# Fitting a minibinder to a bacterial VOC domain-containing protein

The binder covers an exposed strand of a bacterial VOC domain-containing protein, along with neighbouring strands and loops. It is an 81-residue minibinder that pairs its third strand with the target's strand and rests its second helix on the adjoining surface.

Target sequence: MTDDAVLPHTGAGAPTGSGYGLHHVQLAIPPGSEDECRRFYVGLLGLHEVRKPPALAARGGLWVRGDTLEIHLGVEDDFRPARKAHPGIVVRALDDLAERLGSAGVAVAWDDGFPGFRRFYSCDCVGNRLEFMTPEA

Starting binder: MFEISYDPKKSMIRIKKEGRLLEVTEKFFRRFLKGWREKRGLVKIPEKDREKAERVLRTMEILGFDDPKITDRTVEEVLLR

Co-folded model of the target and the binder:
């Protein structure tokens, strides 16, 4: 966890010509899964955990941040992962990530159905669907 | 249709279905098969292993690779090769 986590952050997706930017994506996780999620999102994906504002810390969960990505993992009782809903995440070194996830026992499902992109789907440690992608050269 | 094979260099089970390719470890795939067989009443999974099997079953469903034809035909064709 970084010491700068309590400062305001505008999110990776600053507004553009359309006037909108994406600050973060919320994913639900079951109670008590924070350490598993830390191993996945920080350990395997290489994102950084950031400190939640004190008023929100009692809710559990964790926030992770990369260069242009922020994910809030929020605790949800009776958690059940969605079948369709997922973030699409652009990755610079897609093949390296796929190999890293696969070697760690994470399922990697390549899909060639998005013209102009290479992509694969996985699930995180608690079953949330994730899409990782990079533009085709 | 789909094709199932084993990649010995990566130690991965590969499942191809028109434009899609799933790669999983042999351990993951065996856990999936055991969970699927329990749902059909063919085996009983020890309680200590149940959560892991359920997570694997759920992952295969979410990724779209829980077709019964994958599970019925492929155990002997893939794991005995």
């Amino acid at each position: 966890m970084t010491d700068d986590a309590v400062l305001p952050h505008t999110g990776a997706g600053a507004p553009t010509g359309s006037g909108y930017g994406l600050h973060h994506v919320q994913l639900a996780i079951p109670p008590g899964s924070e350490d598993e999620c830390r191993r996945f999102y920080v350990g395997l994906l290489g994102l950084h955990e950031v400190r939640k504002p004190p008023a929100l810390a009692a809710r559990g969960g964790l926030w992770v941040r990369g260069d242009t990505l922020e994910i809030h993992l929020g605790v949800e009782d009776d958690f059940r992962p969605a079948r369709k809903a997922h973030p699409g995440i652009v990755v610079r070194a897609l093949d390296d990530l796929a190999e890293r996830l696969g070697s760690a026992g994470v399922a990697v499902a390549w899909d060639d159905g998005f013209p102009g992109f290479r992509r694969f789907y996985s699930c995180d440690c608690v079953g949330n669907r994730l899409e990782f992608m990079t533009p085709e050269a | 249709m789909f094709e199932i094979s084993y990649d010995p260099k990566k130690s991965m089970i590969r499942i191809k279905k028109e434009g899609r390719l799933l790669e999983v470890t042999e351990k993951f795939f065996r856990r999936f098969l055991k969970g699927w067989r329990e749902k059909r009443g063919l085996v009983k999974i020890p309680e200590k292993d149940r959560e892991k099997a359920e997570r694997v079953l759920r992952t295969m469903e979410i990724l779209g690779f829980d077709d019964p034809k994958i599970t019925d035909r492929t155990v002997e064709e893939v794991l005995l090769r």

All structures here, and the effects of all mutations, are computed rather than measured. Each round mutates the current lead, initially the starting binder. Residues belong to the binder unless marked as the target's.

## The second helix and the paired strand

Problem 1: Does V24->T + E61->S reduce binding to the target?

Solution: Yes, predicted binding falls, so neither mutation is kept. On the strand, T24 rests against target A107 as valine does. On the helix, E61's packing and salt bridge with target R83 give way to a hydrogen bond from serine. Either the lost charge pair or the more polar strand residue could be responsible.

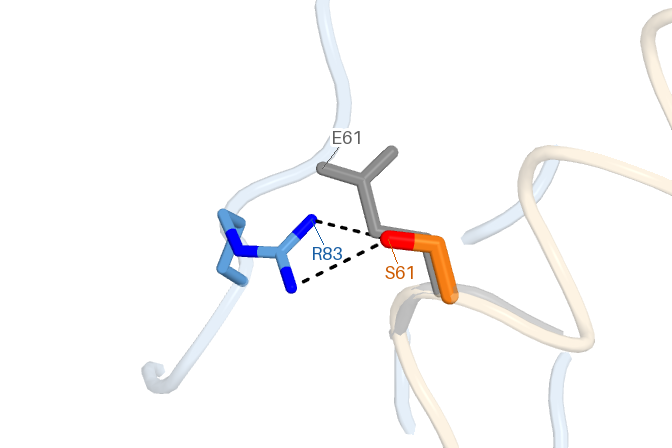
E61->S beside target R83, with the old side chain gray, the new one orange and the target's residues blue. Throughout, dashed lines are the polar contacts of just the one model drawn; the text counts only contacts that most of the models share.

Problem 2: If we swap in R20->K + L63->A, does the binder hold on any differently?

Solution: Yes, its predicted hold is far weaker. Either residue at 20 only grazes target W110 and D111. L63, however, nestles against target A109, Y121, S122 and C123, whereas alanine scarcely reaches the first of these. E61 and I62 also lose some packing. An underfilled hydrophobic patch is a plausible cause, though the mutations are not separated.

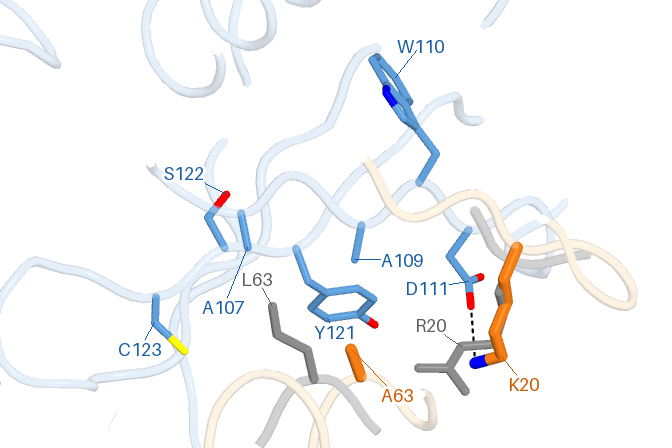
L63->A + R20->K near target A109, W110, D111 and Y121.

Problem 3: Is this binder improved by G19->M + L21->F + F28->Q + E61->F?

Solution: It appears not; predicted binding worsens sharply, and the binder cannot be placed reliably. In the current lead, G19 and L21 form backbone hydrogen bonds with target D112 and W110, F28 touches target A107, and E61 pairs with target R83. With all four changed, no single cause emerges.

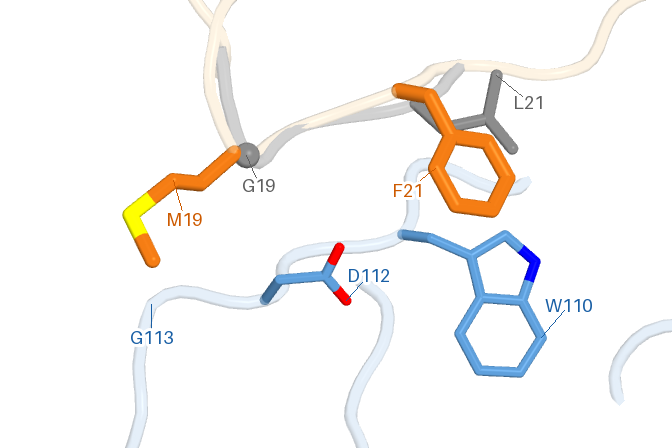
L21->F + G19->M near target W110, D112 and G113.

Problem 4: Would you expect L21->I + R58->Q to help the binder engage the target?

Solution: No, predicted engagement seems unaffected, and the starting binder stays. I21 keeps the backbone bond to target W110 but loses leucine's packing there, while Q58 lies against target P81 as arginine does. Neither that packing nor the charge at 58 seems essential here.

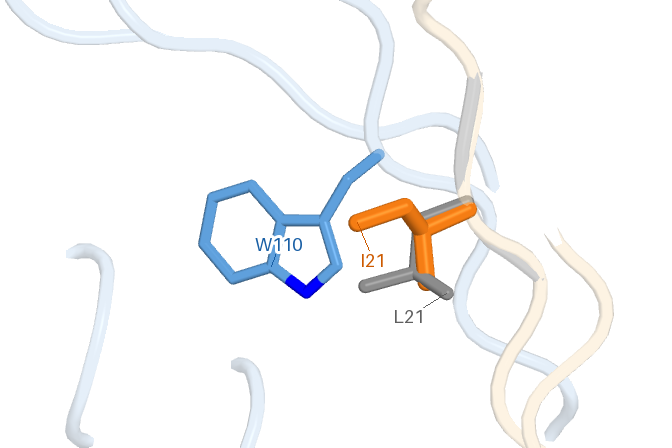
L21->I beside target W110.

Problem 5: Does I4->V + L63->F improve binding to the target?

Solution: Yes, predicted binding improves, and this variant becomes the current lead. Position 4 has no lasting contact before or after. F63 retains target A109, Y121 and S122 and exchanges target C123 for R129. R58 gains hydrogen bonds to the backbone of target P81, A82 and G127, while E61 and I62 lose some packing. The aromatic ring may fill the patch better, although a contribution from V4 cannot be excluded.

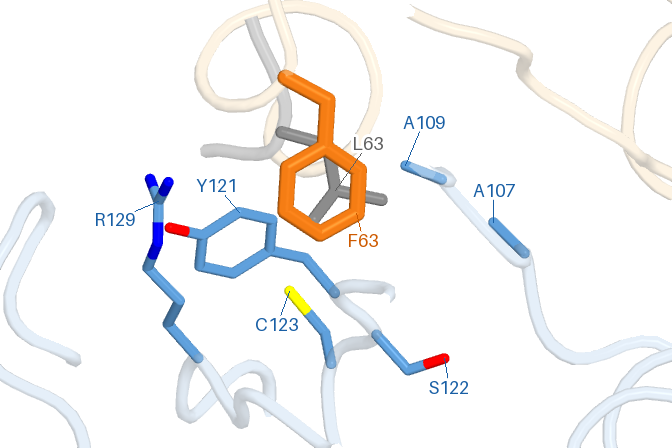
L63->F among target A109, Y121, S122, C123 and R129.

Problem 6: Does E23->K + F63->M reduce binding to the target?

Solution: Yes, modelled binding weakens. K23 keeps the backbone bond to target V108 but lacks glutamate's hydrogen bond to target W110. M63 holds the ring's contacts except target R129, which I62 now touches. R58 loses its bonds to target A82 and G127 and sits near the like-charged target R80. Lost bonds, repulsion or a more flexible side chain at 63 might each contribute.

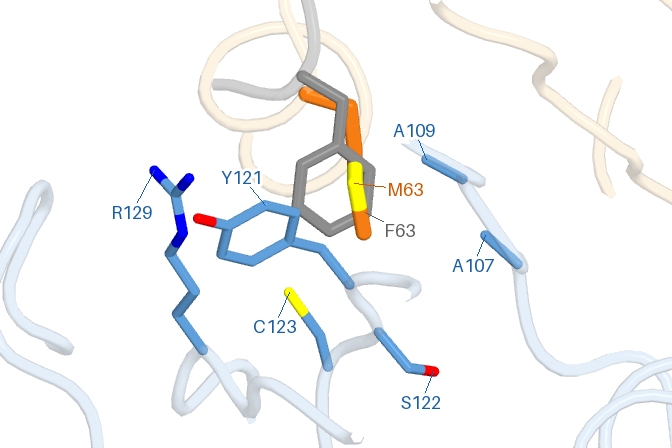
F63->M among target A109, Y121, S122 and R129.

Problem 7: With V24->K + I62->V swapped in, does the binder's hold change?

Solution: Yes, it is predicted to lose much of its hold, with no dependable bound arrangement. In the current lead, V24 meets target A107 and I62 meets target R83. Lysine may bring a charge into a nonpolar contact, and the shorter valine may fall short of its partner.

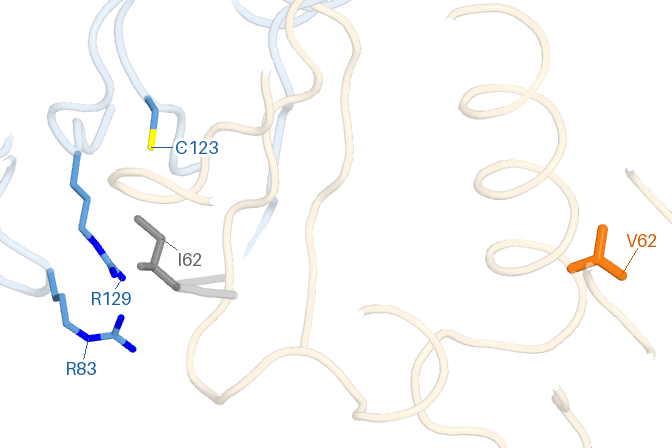
I62->V laid onto the earlier design's pose, near target R83, C123 and R129.

Problem 8: Is the binder improved by G19->V + L21->V + V24->F + R58->A?

Solution: It appears not; computed binding is far worse, and the binder's position is uncertain. Alanine cannot make R58's side-chain bonds to target P81, A82 and G127. Extra bulk might also disturb G19's backbone bond to target D112 or crowd V24's place against target A107, while valine at 21 offers target W110 less surface.

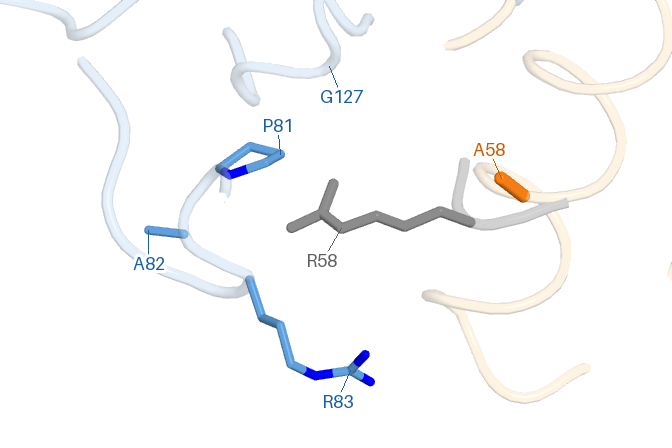
R58->A laid onto the earlier design's pose, near target P81, A82, R83 and G127.

Problem 9: Should G19->Y + L22->D + T25->D + F63->L help the binder engage?

Solution: No, it is expected to hinder engagement severely, and no convincing complex forms in the model. Aspartates replace L22, which covers target A109, and T25, which skims target G102 and G105. Burying a charge at 22 could be costly, but the variant also gives up the loop glycine and the ring at 63.

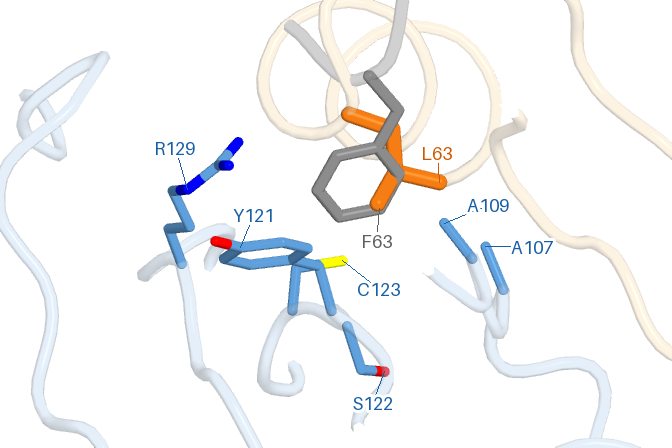
F63->L among target A109, Y121, S122, C123 and R129.

## The patch around target Y121 and C123, and its rim

Problem 10: Does M1->G + E23->I + V56->N + I62->M improve binding?

Solution: Yes, predicted binding improves, and all four mutations join the current lead. Positions 1 and 56 make no consistent contact in either form. I23 keeps the backbone bond to target V108 but loses the hydrogen bond to target W110. Position 62 shifts from target R83 to target C123 and R129, while R58 loosens from target P81 and A82. Methionine's reach and isoleucine's preference for strands are both possible explanations.

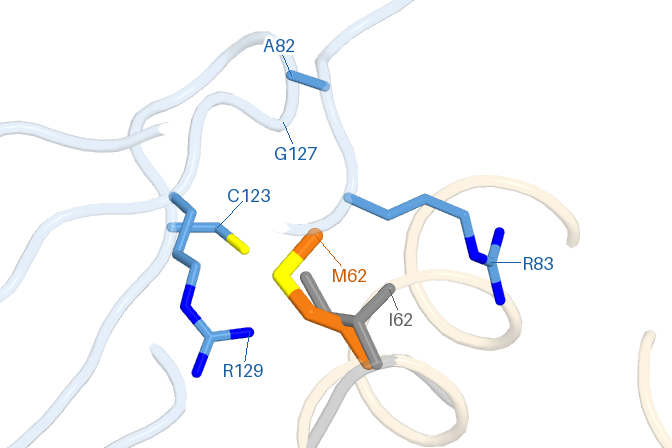
I62->M near target R83, C123 and R129.

Problem 11: Does L21->I + F63->K reduce binding to the target?

Solution: Yes, predicted binding drops steeply, leaving no trustworthy placement. L21->I, beside target W110, is tolerated in round 4, so suspicion falls on lysine. It would put a charge where F63 lies against target A109, Y121 and S122, none of which can balance it.

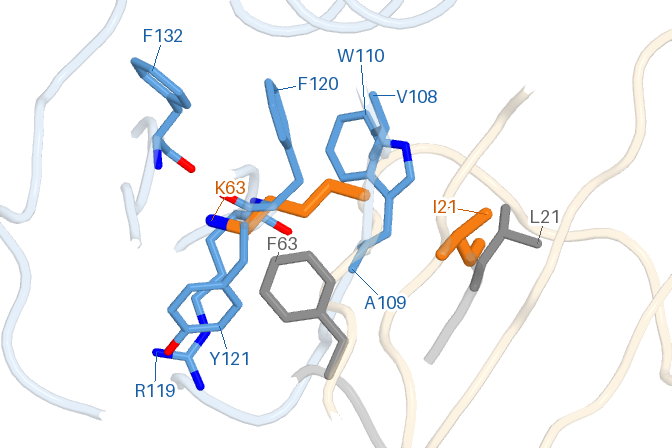
F63->K + L21->I laid onto the earlier design's pose, near target A109, W110 and Y121.

Problem 12: If we swap in R55->K + R58->E, does the binder hold on differently?

Solution: Not really; the predicted hold is about the same, and the current lead stays. K55 still touches target C125 but loses arginine's hydrogen bond to that backbone and its salt bridge with target E36. Position 58 goes from brushing target P81 to brushing target R83. These rim interactions may add little because water competes for them.

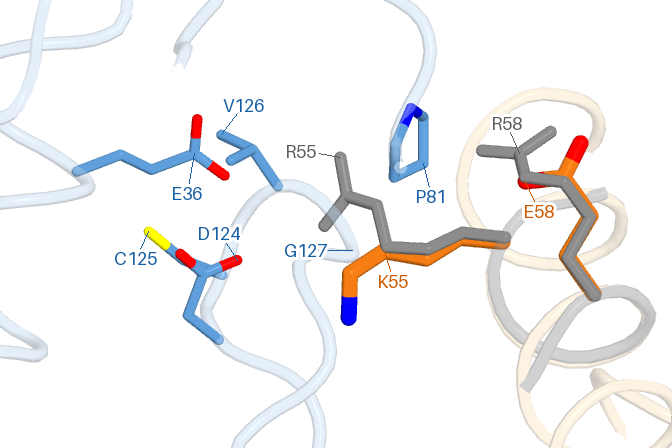
R55->K + R58->E near target E36, P81 and C125.

## The strand edge and its flanking contacts

Problem 13: Is this binder improved by L22->M + I23->F?

Solution: It appears not; predicted binding is much worse. M22 still covers target A109, and F23 keeps the backbone bond to target V108. F23 now leans on target W110 and F63 on target R129, but L21 loses its packing, and the salt bridges from K10 and R55 to target E99 and E36 disappear. The new side chains may gain local contact at the expense of the wider fit.

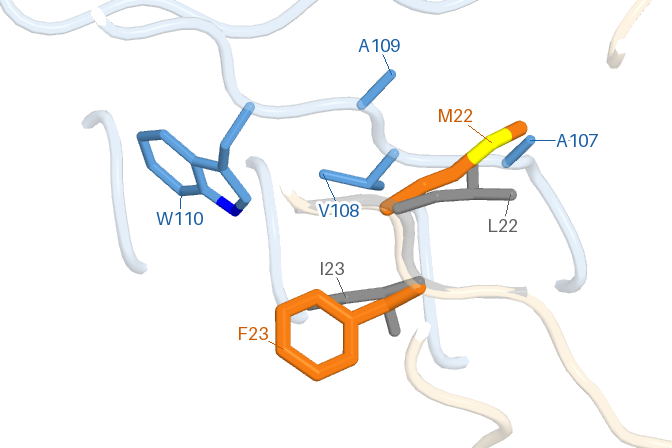
I23->F + L22->M along target A107, V108, A109 and W110.

Problem 14: Would you expect L21->A + L22->A + R58->D + E61->R to help engagement?

Solution: No, it is predicted to hinder engagement. A21 keeps its backbone bond but stops packing against target W110, which I23 now touches, and A22 only skims target V108 and A109. Position 58 loses a faint contact, and 61 remains marginal. Reduced hydrophobic cover along the strand is a reasonable, unproven explanation.

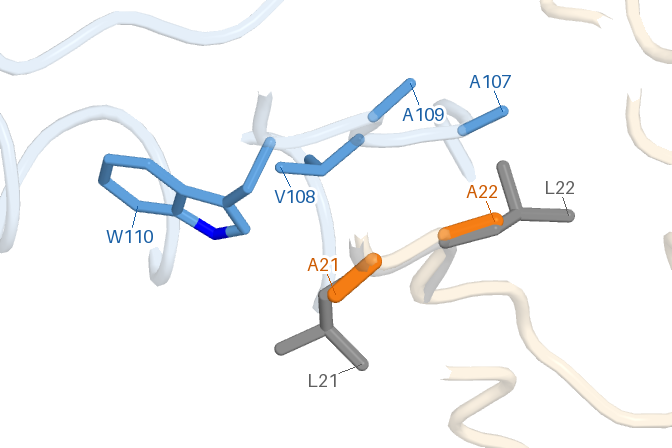
L21->A + L22->A along target A107, V108, A109 and W110.

Problem 15: Does R20->K + L21->Y + V24->K + F63->W improve binding?

Solution: No, modelled binding is far worse, and the bound geometry is unresolved. In the current lead, R20, L21 and V24 rest on target D111, W110 and A107. Tryptophan may be too large for F63's place beside target Y121, but V24->K also features in the steep loss of round 7.

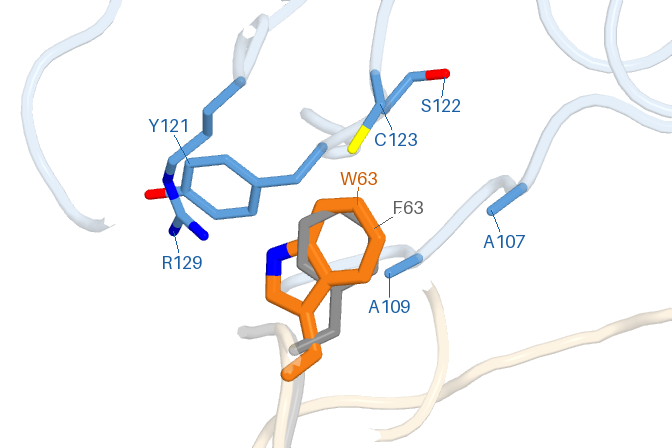
F63->W among target A109, Y121, S122 and R129.

Problem 16: Does K10->P + E61->R reduce binding to the target?

Solution: Yes, predicted binding falls greatly. Proline removes K10's salt bridge with target E99 and may distort the loop. R61, like glutamate, hardly reaches target R83, though it brings a like charge nearby, and F63 gains contact with target R129. These modest contact changes do not fully explain so large a loss.

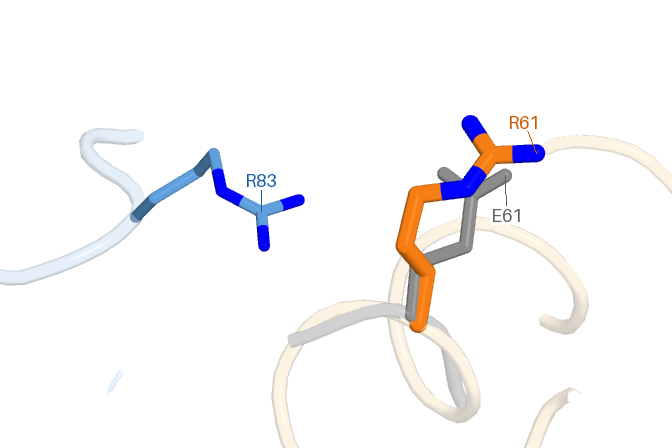
E61->R beside target R83.

## The whole interface

The best design comes from round 10 and is predicted to bind far better than the start. It carries M1->G + I4->V + E23->I + V56->N + I62->M + L63->F.

Final binder: GFEVSYDPKKSMIRIKKEGRLLIVTEKFFRRFLKGWREKRGLVKIPEKDREKAERNLRTMEMFGFDDPKITDRTVEEVLLR

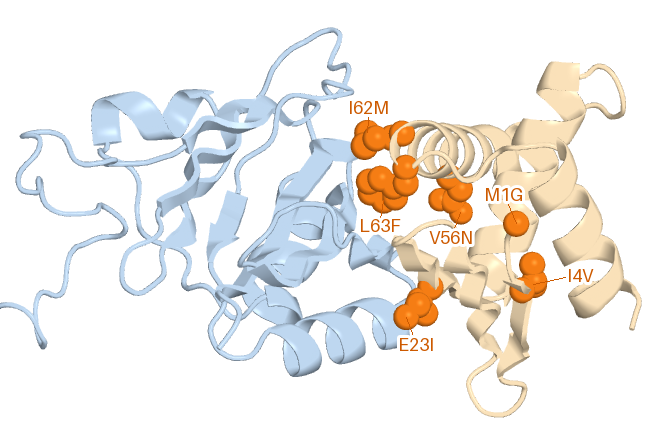
The final complex, with the target pale blue, the binder pale orange and side chains that differ from the start as orange spheres.

The predictions favor a binder whose G19, L21 and I23 bond backbone to backbone with target D112, W110 and V108. Nonpolar side chains support this pairing: leucine at 21 and 22, with valine at 24 and phenylalanine at 28 over target A107. On the helix, they favor phenylalanine at 63 against target A109, Y121 and S122, alongside T59 on target C123 and methionine at 62 reaching target C123 and R129. Lysine at 10, opposite target E99, seems worth keeping, whereas 55 and 58 tolerate some change.

Because mutations come in groups, the warnings are inferences. The predictions disfavor designs with a small or charged residue at 63, charge at 22 or 24, alanines at 21 and 22, or proline at 10. They also argue against replacing G19 with something bulky or adding aromatic rings along the paired strand.